User: The target is the BH2124 protein from Halalkalibacterium halodurans.

Target sequence: MRSIPCLTEPFYARLKIIQVHRRQISSKDSLVQVIELDMRKLRFRSDLKFPVSSNVVYALYAELLDCEFEFVGTIVKSIFLQKRAGFEYQLNYLEGVRTKKPSAGALLSAIAFLEALGHEEGQLNAKANNL

Starting minibinder sequence: DFPTGTVRRNRRRRILTVIFDNGTVLRFRVDGDDGELISSTDDDFSGADIKSVSVDDDGEMTIVIRYKVPDDDDDDDIPVVLVVEVIKVIDEDD

Co-folded model of the target and the binder:
Amino acid sequence: MRSIPCLTEPFYARLKIIQVHRRQISSKDSLVQVIELDMRKLRFRSDLKFPVSSNVVYALYAELLDCEFEFVGTIVKSIFLQKRAGFEYQLNYLEGVRTKKPSAGALLSAIAFLEALGHEEGQLNAKANNL
Amino acid sequence: DFPTGTVRRNRRRRILTVIFDNGTVLRFRVDGDDGELISSTDDDFSGADIKSVSVDDDGEMTIVIRYKVPDDDDDDDIPVVLVVEVIKVIDEDD
Repeated sequence: MRSIPCLTEPFYARLKIIQVHRRQISSKDSLVQVIELDMRKLRFRSDLKFPVSSNVVYALYAELLDCEFEFVGTIVKSIFLQKRAGFEYQLNYLEGVRTKKPSAGALLSAIAFLEALGHEEGQLNAKANNL
Repeated sequence: DFPTGTVRRNRRRRILTVIFDNGTVLRFRVDGDDGELISSTDDDFSGADIKSVSVDDDGEMTIVIRYKVPDDDDDDDIPVVLVVEVIKVIDEDD
């Protein structure tokens, strides 16, 4: 069974709190490193200790293939990375991913394209090392 | 669980005083949604700043604060994002 397409090349993104309970807010951005992203969830790393609660809604903004995507969700777990003195989080999306342009289908295409590029680079590097 | 507290707001002086239920008092000088700590009754909040202040139609305020907890072992501070649910807002006169 083929799993859902997943981007594992790390990249930086902006994270902010946009809602606490039912109150809309707009916190300042924090820079985070996304390490895994698919159509339903993402994982990211940060030195900041963020609230882990179903009542705190985050927005994560990422630029992929010259498109800005907005991922809206809640943090459902955190892991302290003792050797790195930081944290790793999982953000589960509440609903579909929004973009300025194009639509949500563009995210799937961007993930698949970037995953394919990473795979080809790995194969080329392995071949060069053997030769 | 977020901490709760009372806020005393002086709009003319642009000062926001956050009073936690445990008695900790933080005073911020605010400019829009930015806030710089003026004083604290708890040294653990030294260097804190406001990441947002929001008030809904019912007058309920939510404050997001970033502060650093000292790490005694290696000089690095651990930055913490704290959400404060404000249960009462009191507007102050001069």

Advisor: Every structure and binding outcome here comes from prediction rather than measurement.

User: What does S52G do to the binder?

Advisor: Its predicted effect is positive. The binder's Ser52, in a strand, rests against the target's Ser27, whereas glycine only grazes target Ile25, Ser26 and Ser27. Binder Glu85 gains a salt bridge to target Arg23, while binder Met61 loses a backbone hydrogen bond to that arginine. Removing the side chain may let the two strands settle together more comfortably. This variant becomes the template, the design to which further replacements are made and compared.

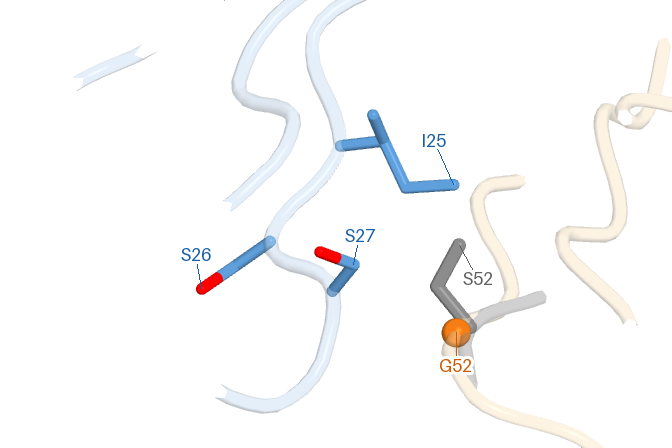
S52G beside target Ile25, Ser26 and Ser27, with the old side chain in gray, the new one in orange and the target's residues in blue. Only one of the repeated predictions is pictured each time, with dashes for its possible hydrogen bonds; the text goes by what most predictions agree on, which may be fewer bonds.

User: What about F2Y?

Advisor: The variant is far less likely to bind, by the model. Phe2, in a binder loop, lies against the target's Val20, His21, Ser53 and Val56. With tyrosine, the binder has no reliable predicted placement. The added hydroxyl may be too bulky or too polar for this partly hydrophobic patch, so Phe2 stays.

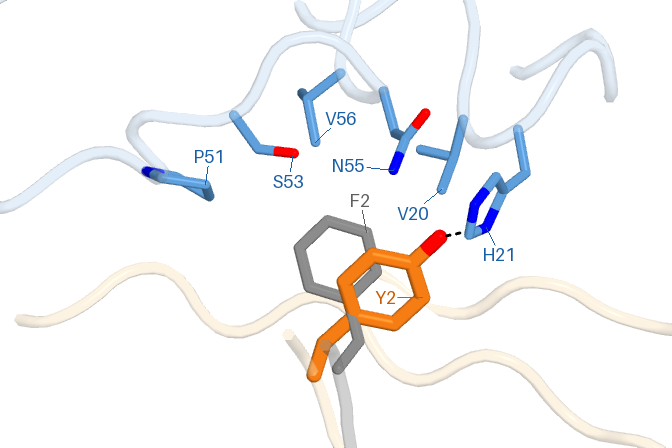
F2Y with target Val20, His21, Pro51, Ser53, Asn55 and Val56.

User: And I78L together with P79E?

Advisor: The predicted effect is strongly negative, and neither is kept. In the template, binder Ile78 touches target Phe87, while binder Pro79 sits against target Asp47 and Leu48 and forms a backbone hydrogen bond with target Lys49. The variant cannot be placed with confidence. Glutamate might be repelled by Asp47, or leucine might fit Phe87 poorly, but their effects cannot be separated.

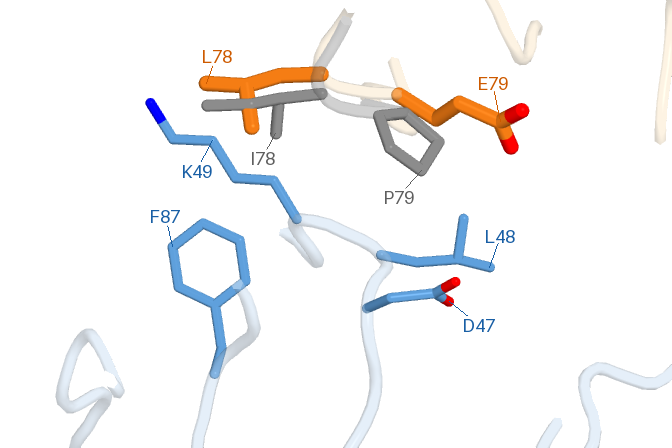
I78L and P79E with target Asp47, Leu48, Lys49 and Phe87.

User: How does V81E fare?

Advisor: By the model, binding becomes much less likely. The binder's Val81 pairs its backbone with that of target Lys49 and lays its side chain against target Phe50 and Pro51. Glutamate leaves the binding arrangement uncertain, plausibly because burying a charge against these nonpolar rings is costly. The template keeps valine.

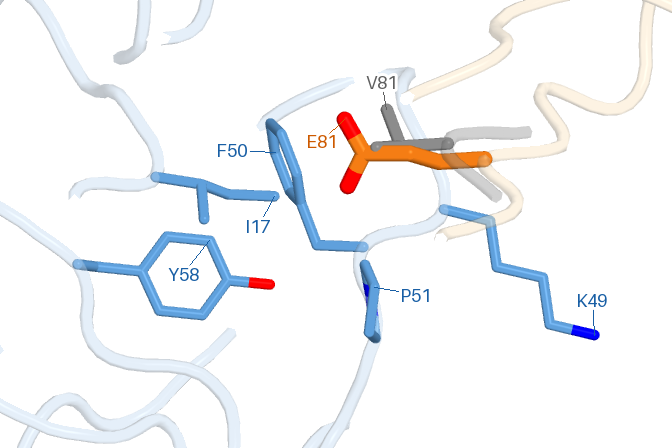
V81E, overlaid on the template's pose, with target Ile17, Lys49, Phe50, Pro51 and Tyr58.

User: What happens with D34P?

Advisor: The predicted effect is negative. Asp34, in a binder strand, both touches the target's Lys28 and forms a salt bridge with it. Proline still touches the lysine but offers its charged tip no partner. That loss may explain the result, as may proline's tendency to distort strands. Asp34 is retained.

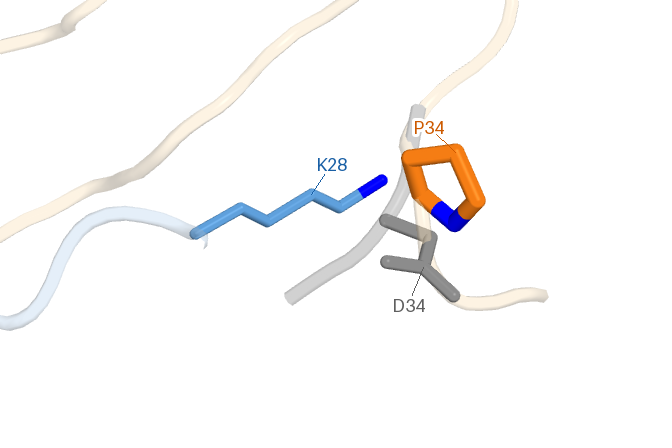
D34P next to target Lys28.

User: What does the model make of I50K?

Advisor: It finds this variant less likely to bind, so Ile50 stays. This binder strand residue only brushes the target's Lys28, yet with lysine in its place no dependable complex emerges. Repulsion between the two lysines is possible, or isoleucine may support the binder's own fold. So light a contact does not settle the cause.

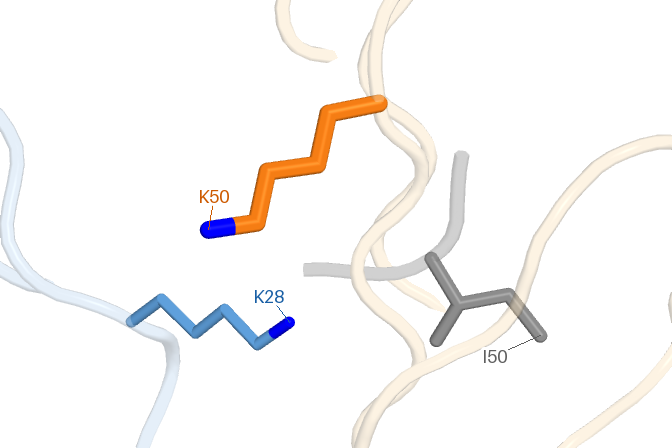
I50K, overlaid on the template's pose, near target Lys28.

User: And R66Q?

Advisor: This variant is more likely to bind, by the model, and becomes the template. Arg66, in a binder strand, just reaches the target's Leu48, and glutamine lightly touches both Leu48 and target Ser30. A shorter, neutral side chain may suit a face carrying several lysines and arginines, though the small change in contacts explains little by itself.

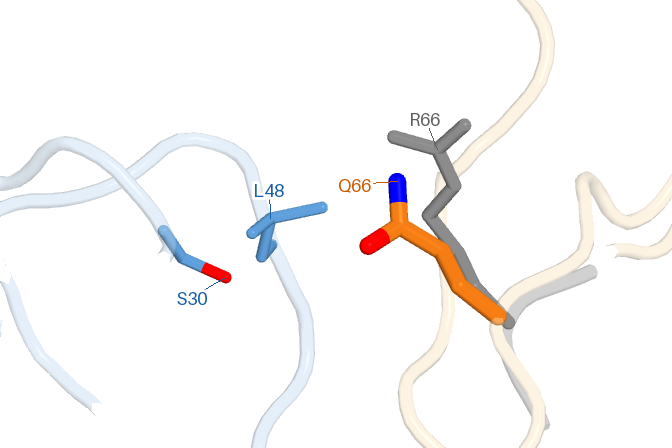
R66Q with target Ser30 and Leu48.

User: What is the effect of D49E?

Advisor: The predicted effect is neutral. Neither aspartate nor glutamate at this binder strand position keeps a consistent contact with the target. The replacement preserves the charge and adds a little length that apparently goes unused. The template is unchanged.

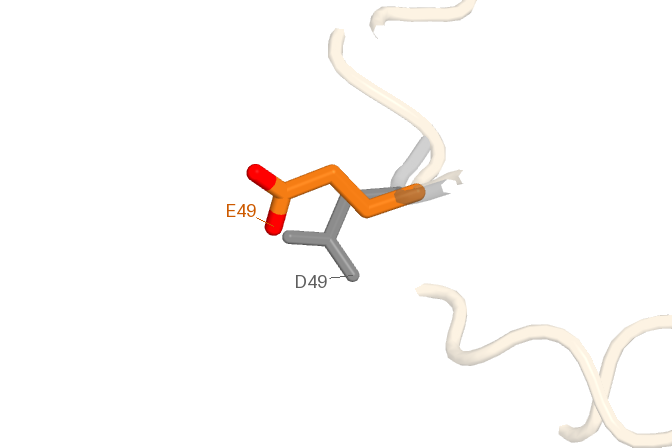
D49E, with no target residue near enough to be drawn.

User: How about E85A?

Advisor: Here the predicted effect is negative. The binder's Glu85 hydrogen-bonds to target His21 and forms a salt bridge with target Arg23, while alanine holds no lasting contact. Binder Ser54 also loses its packing against Arg23, and binder Thr62 its hydrogen bond to it. The long acidic side chain seems useful for engaging two polar partners at once, and it stays.

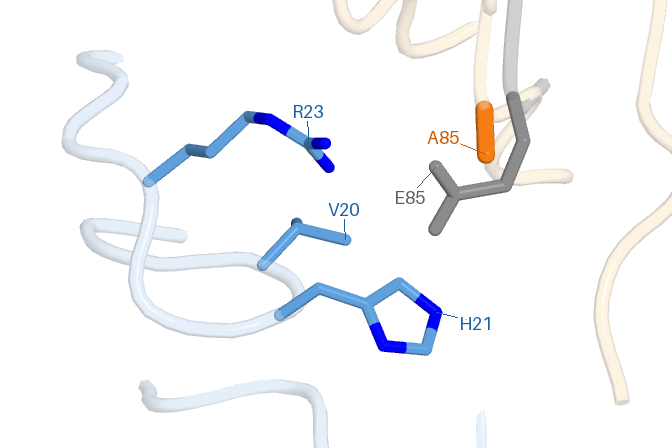
E85A with target Val20, His21 and Arg23.

User: What does D34N give?

Advisor: The variant is about as likely to bind as the template, by the model. The salt bridge from binder Asp34 to target Lys28 becomes a hydrogen bond from asparagine. Taken with the proline result, this suggests that a polar partner for Lys28, on an undistorted strand, is enough without a full charge. The template keeps Asp34.

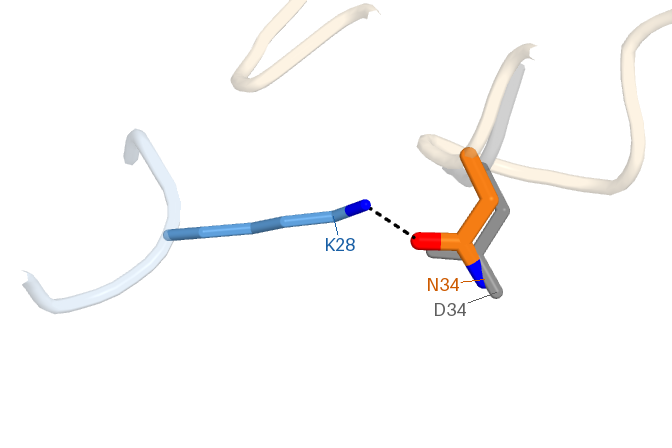
D34N beside target Lys28.

User: And E60I?

Advisor: The predicted effect is roughly nil, and it is not carried forward. Glu60, in a binder loop, forms a salt bridge with target Arg23, whereas isoleucine packs against that arginine. Binder Thr62 loses its hydrogen bond to Arg23 but gains contact with target Ile25, and binder Ser54 no longer rests on Arg23. The new packing may offset these losses. Since Ser54 and Thr62 lose the same contacts with E85A, that earlier drop probably owes more to Glu85's own bonds.

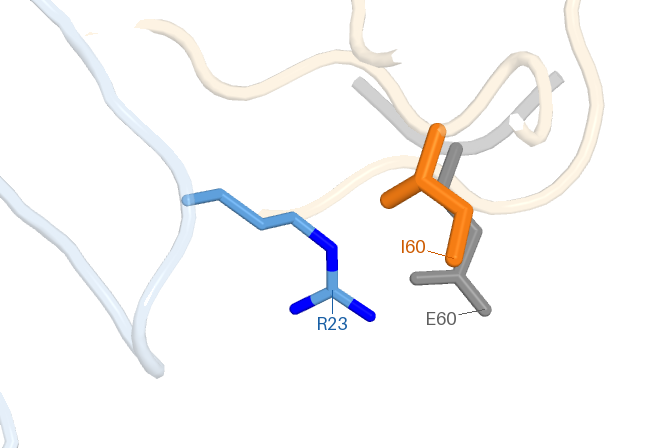
E60I next to target Arg23.

User: What happens with G52Y?

Advisor: Binding is far less likely, by the model. Where the binder's Gly52 skims target Ile25, Ser26 and Ser27, tyrosine presses against all three. Binder Gln66 and Val81 gain packing on target Leu48. However, binder Lys51 loses its hydrogen bond to target Ser30, binder Phe2 its contact with target Ser53, and binder Ser54 its contact with target Arg23. The ring probably pushes the surrounding interface out of position, so glycine stays.

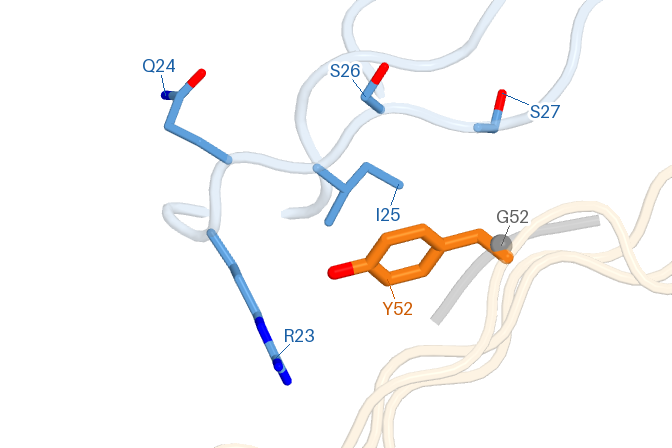
G52Y with target Arg23, Gln24, Ile25, Ser26 and Ser27.

User: And G52N, at the same position?

Advisor: Its predicted effect is also strongly negative. In place of glycine's faint contacts, asparagine hydrogen-bonds to the backbone of target Ser26 and lies against Ser26 and Ser27, while binder Ser54 loses its packing on target Arg23. Glycine thus outperforms serine, asparagine and tyrosine, which suggests that close approach or backbone freedom is worth more here than added contacts. Gly52 remains.

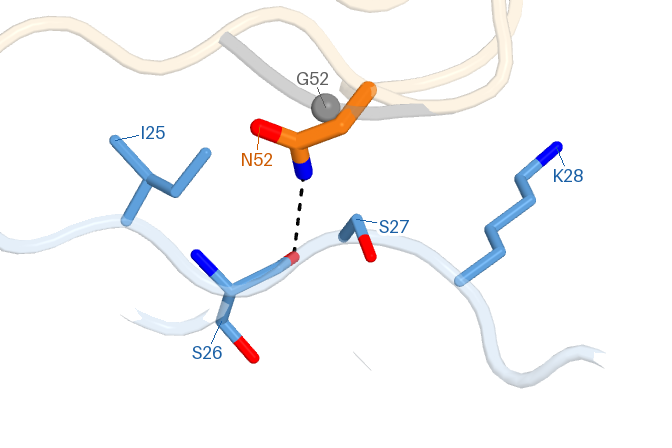
G52N with target Ile25, Ser26, Ser27 and Lys28.

User: What does V83E do?

Advisor: It makes the binder much less likely to bind, by the model. Val83, in a binder strand, sits against the target's Val20. The variant docks in a different way, with glutamate making no stable target contact. A charge probably cannot stand in for this hydrophobic pairing, and the template keeps valine.

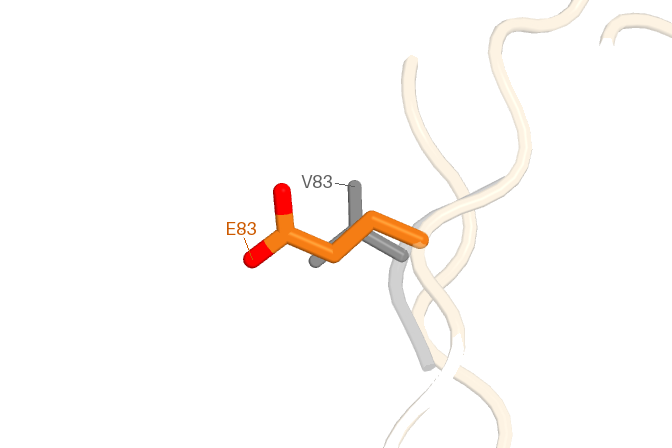
V83E, with the template binder overlaid on the variant's pose and no target residue near enough to be drawn.

User: How do I50Y and M61W fare together?

Advisor: The predicted effect is heavily negative, so both are dropped. In this template, binder Ile50 makes a backbone hydrogen bond to target Lys28, and binder Met61 has only a glancing contact with target Arg23. The model finds no convincing placement for the variant. Two large aromatic side chains could disturb the binder's strands, but the contacts reveal neither the cause nor which replacement is responsible.

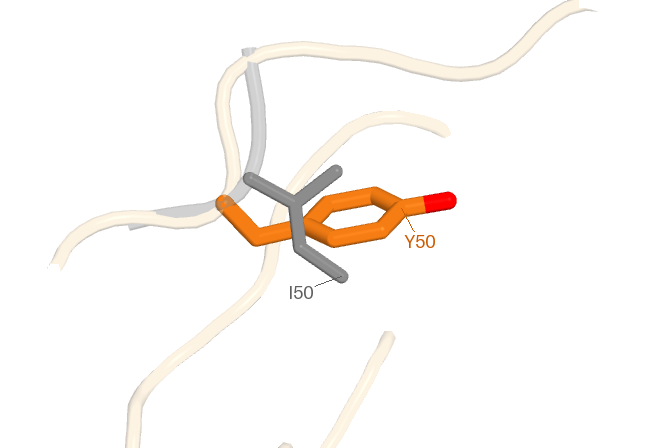
I50Y, with no target residue near enough to be drawn.

User: What about D56E with V80T?

Advisor: The pair has a positive predicted effect, and both enter the template. Asp56, in a binder loop, forms a salt bridge with target Arg23, whereas glutamate has no regular target contact. At binder position 80, threonine packs against target Lys49 just as valine does, with a similar branched shape and more polarity. Binder Thr62 gains contact with target Ile25, while binder Lys51 loses packing on target Lys28 and binder Ser54 loses a hydrogen bond to the backbone of target Gln24. These shifts do not explain the gain, and neither replacement can be credited alone.

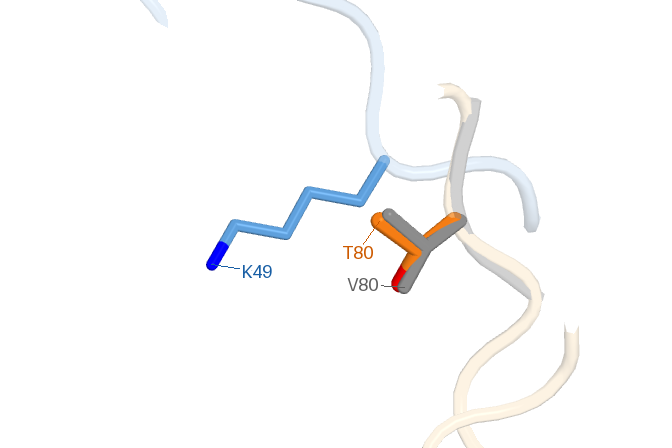
V80T beside target Lys49.

User: What does D49E do on this template?

Advisor: The predicted effect is again neutral. With either acidic side chain, binder position 49 forms no persistent contact with the target, so the extra length seems to offer nothing. Asp49 stays.

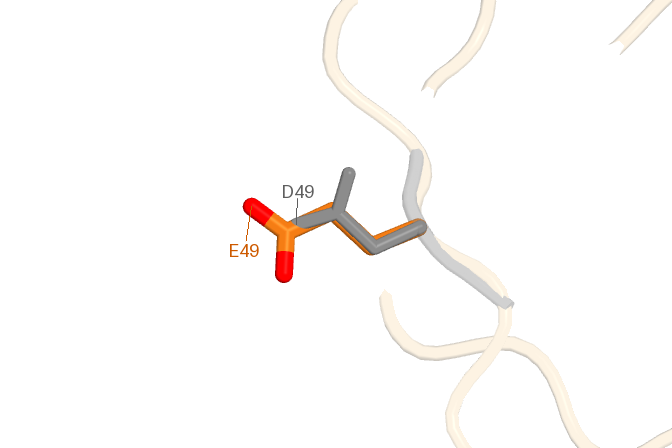
D49E, with no target residue within drawing range.

User: Which design is best overall?

Advisor: It is the template carrying S52G, D56E, R66Q and V80T. By the model, it is far more likely to bind than the starting design, and its interface is predicted with confidence.

Final sequence: DFPTGTVRRNRRRRILTVIFDNGTVLRFRVDGDDGELISSTDDDFSGADIKGVSVEDDGEMTIVIQYKVPDDDDDDDIPTVLVVEVIKVIDEDD

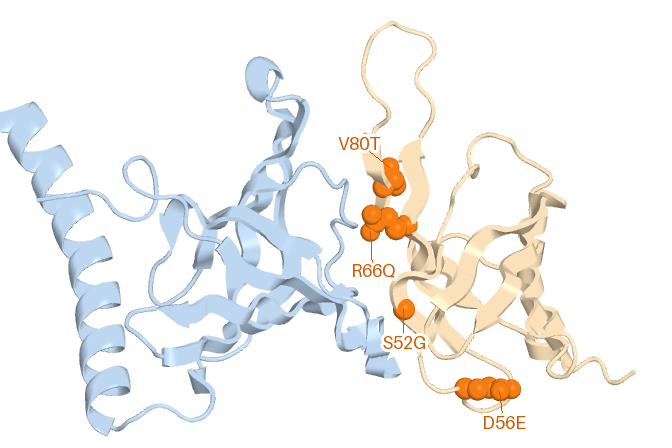
The whole final complex, with the target in pale blue, the binder in pale orange and the side chains that differ from the start as orange spheres.

User: What does this target want from a binder?

Advisor: The predictions favor backbone pairing along two stretches of the target. Binder Lys51 and Val53 bond to the backbone of target Lys28 and Ser26, and binder Pro79 and Val81 to that of target Lys49. Within the first stretch, glycine is the best of the residues tried at binder position 52.

They also favor well-fitting nonpolar side chains: binder Phe2 against target Val20, Ser53 and Val56, binder Val81 against target Phe50 and Pro51, and binder Val83 against target Val20. Binder Ile78 on target Phe87 and Pro79 on target Asp47 and Leu48 are worth preserving, though they are tested only together.

Among polar contacts, the model prefers Glu85 on the binder for target His21 and Arg23, aspartate or asparagine at binder position 34 for target Lys28, and glutamine over arginine at binder position 66, near target Leu48. Binder position 60 accepts glutamate or isoleucine, and 49 takes either acid. Binder Glu56 and Thr80 are supported only as a pair.

In the binder, the predictions argue against larger side chains at 52, glutamate at 81 or 83, tyrosine at 2, proline at 34, lysine at 50 and alanine at 85, and against combining I78L with P79E or I50Y with M61W.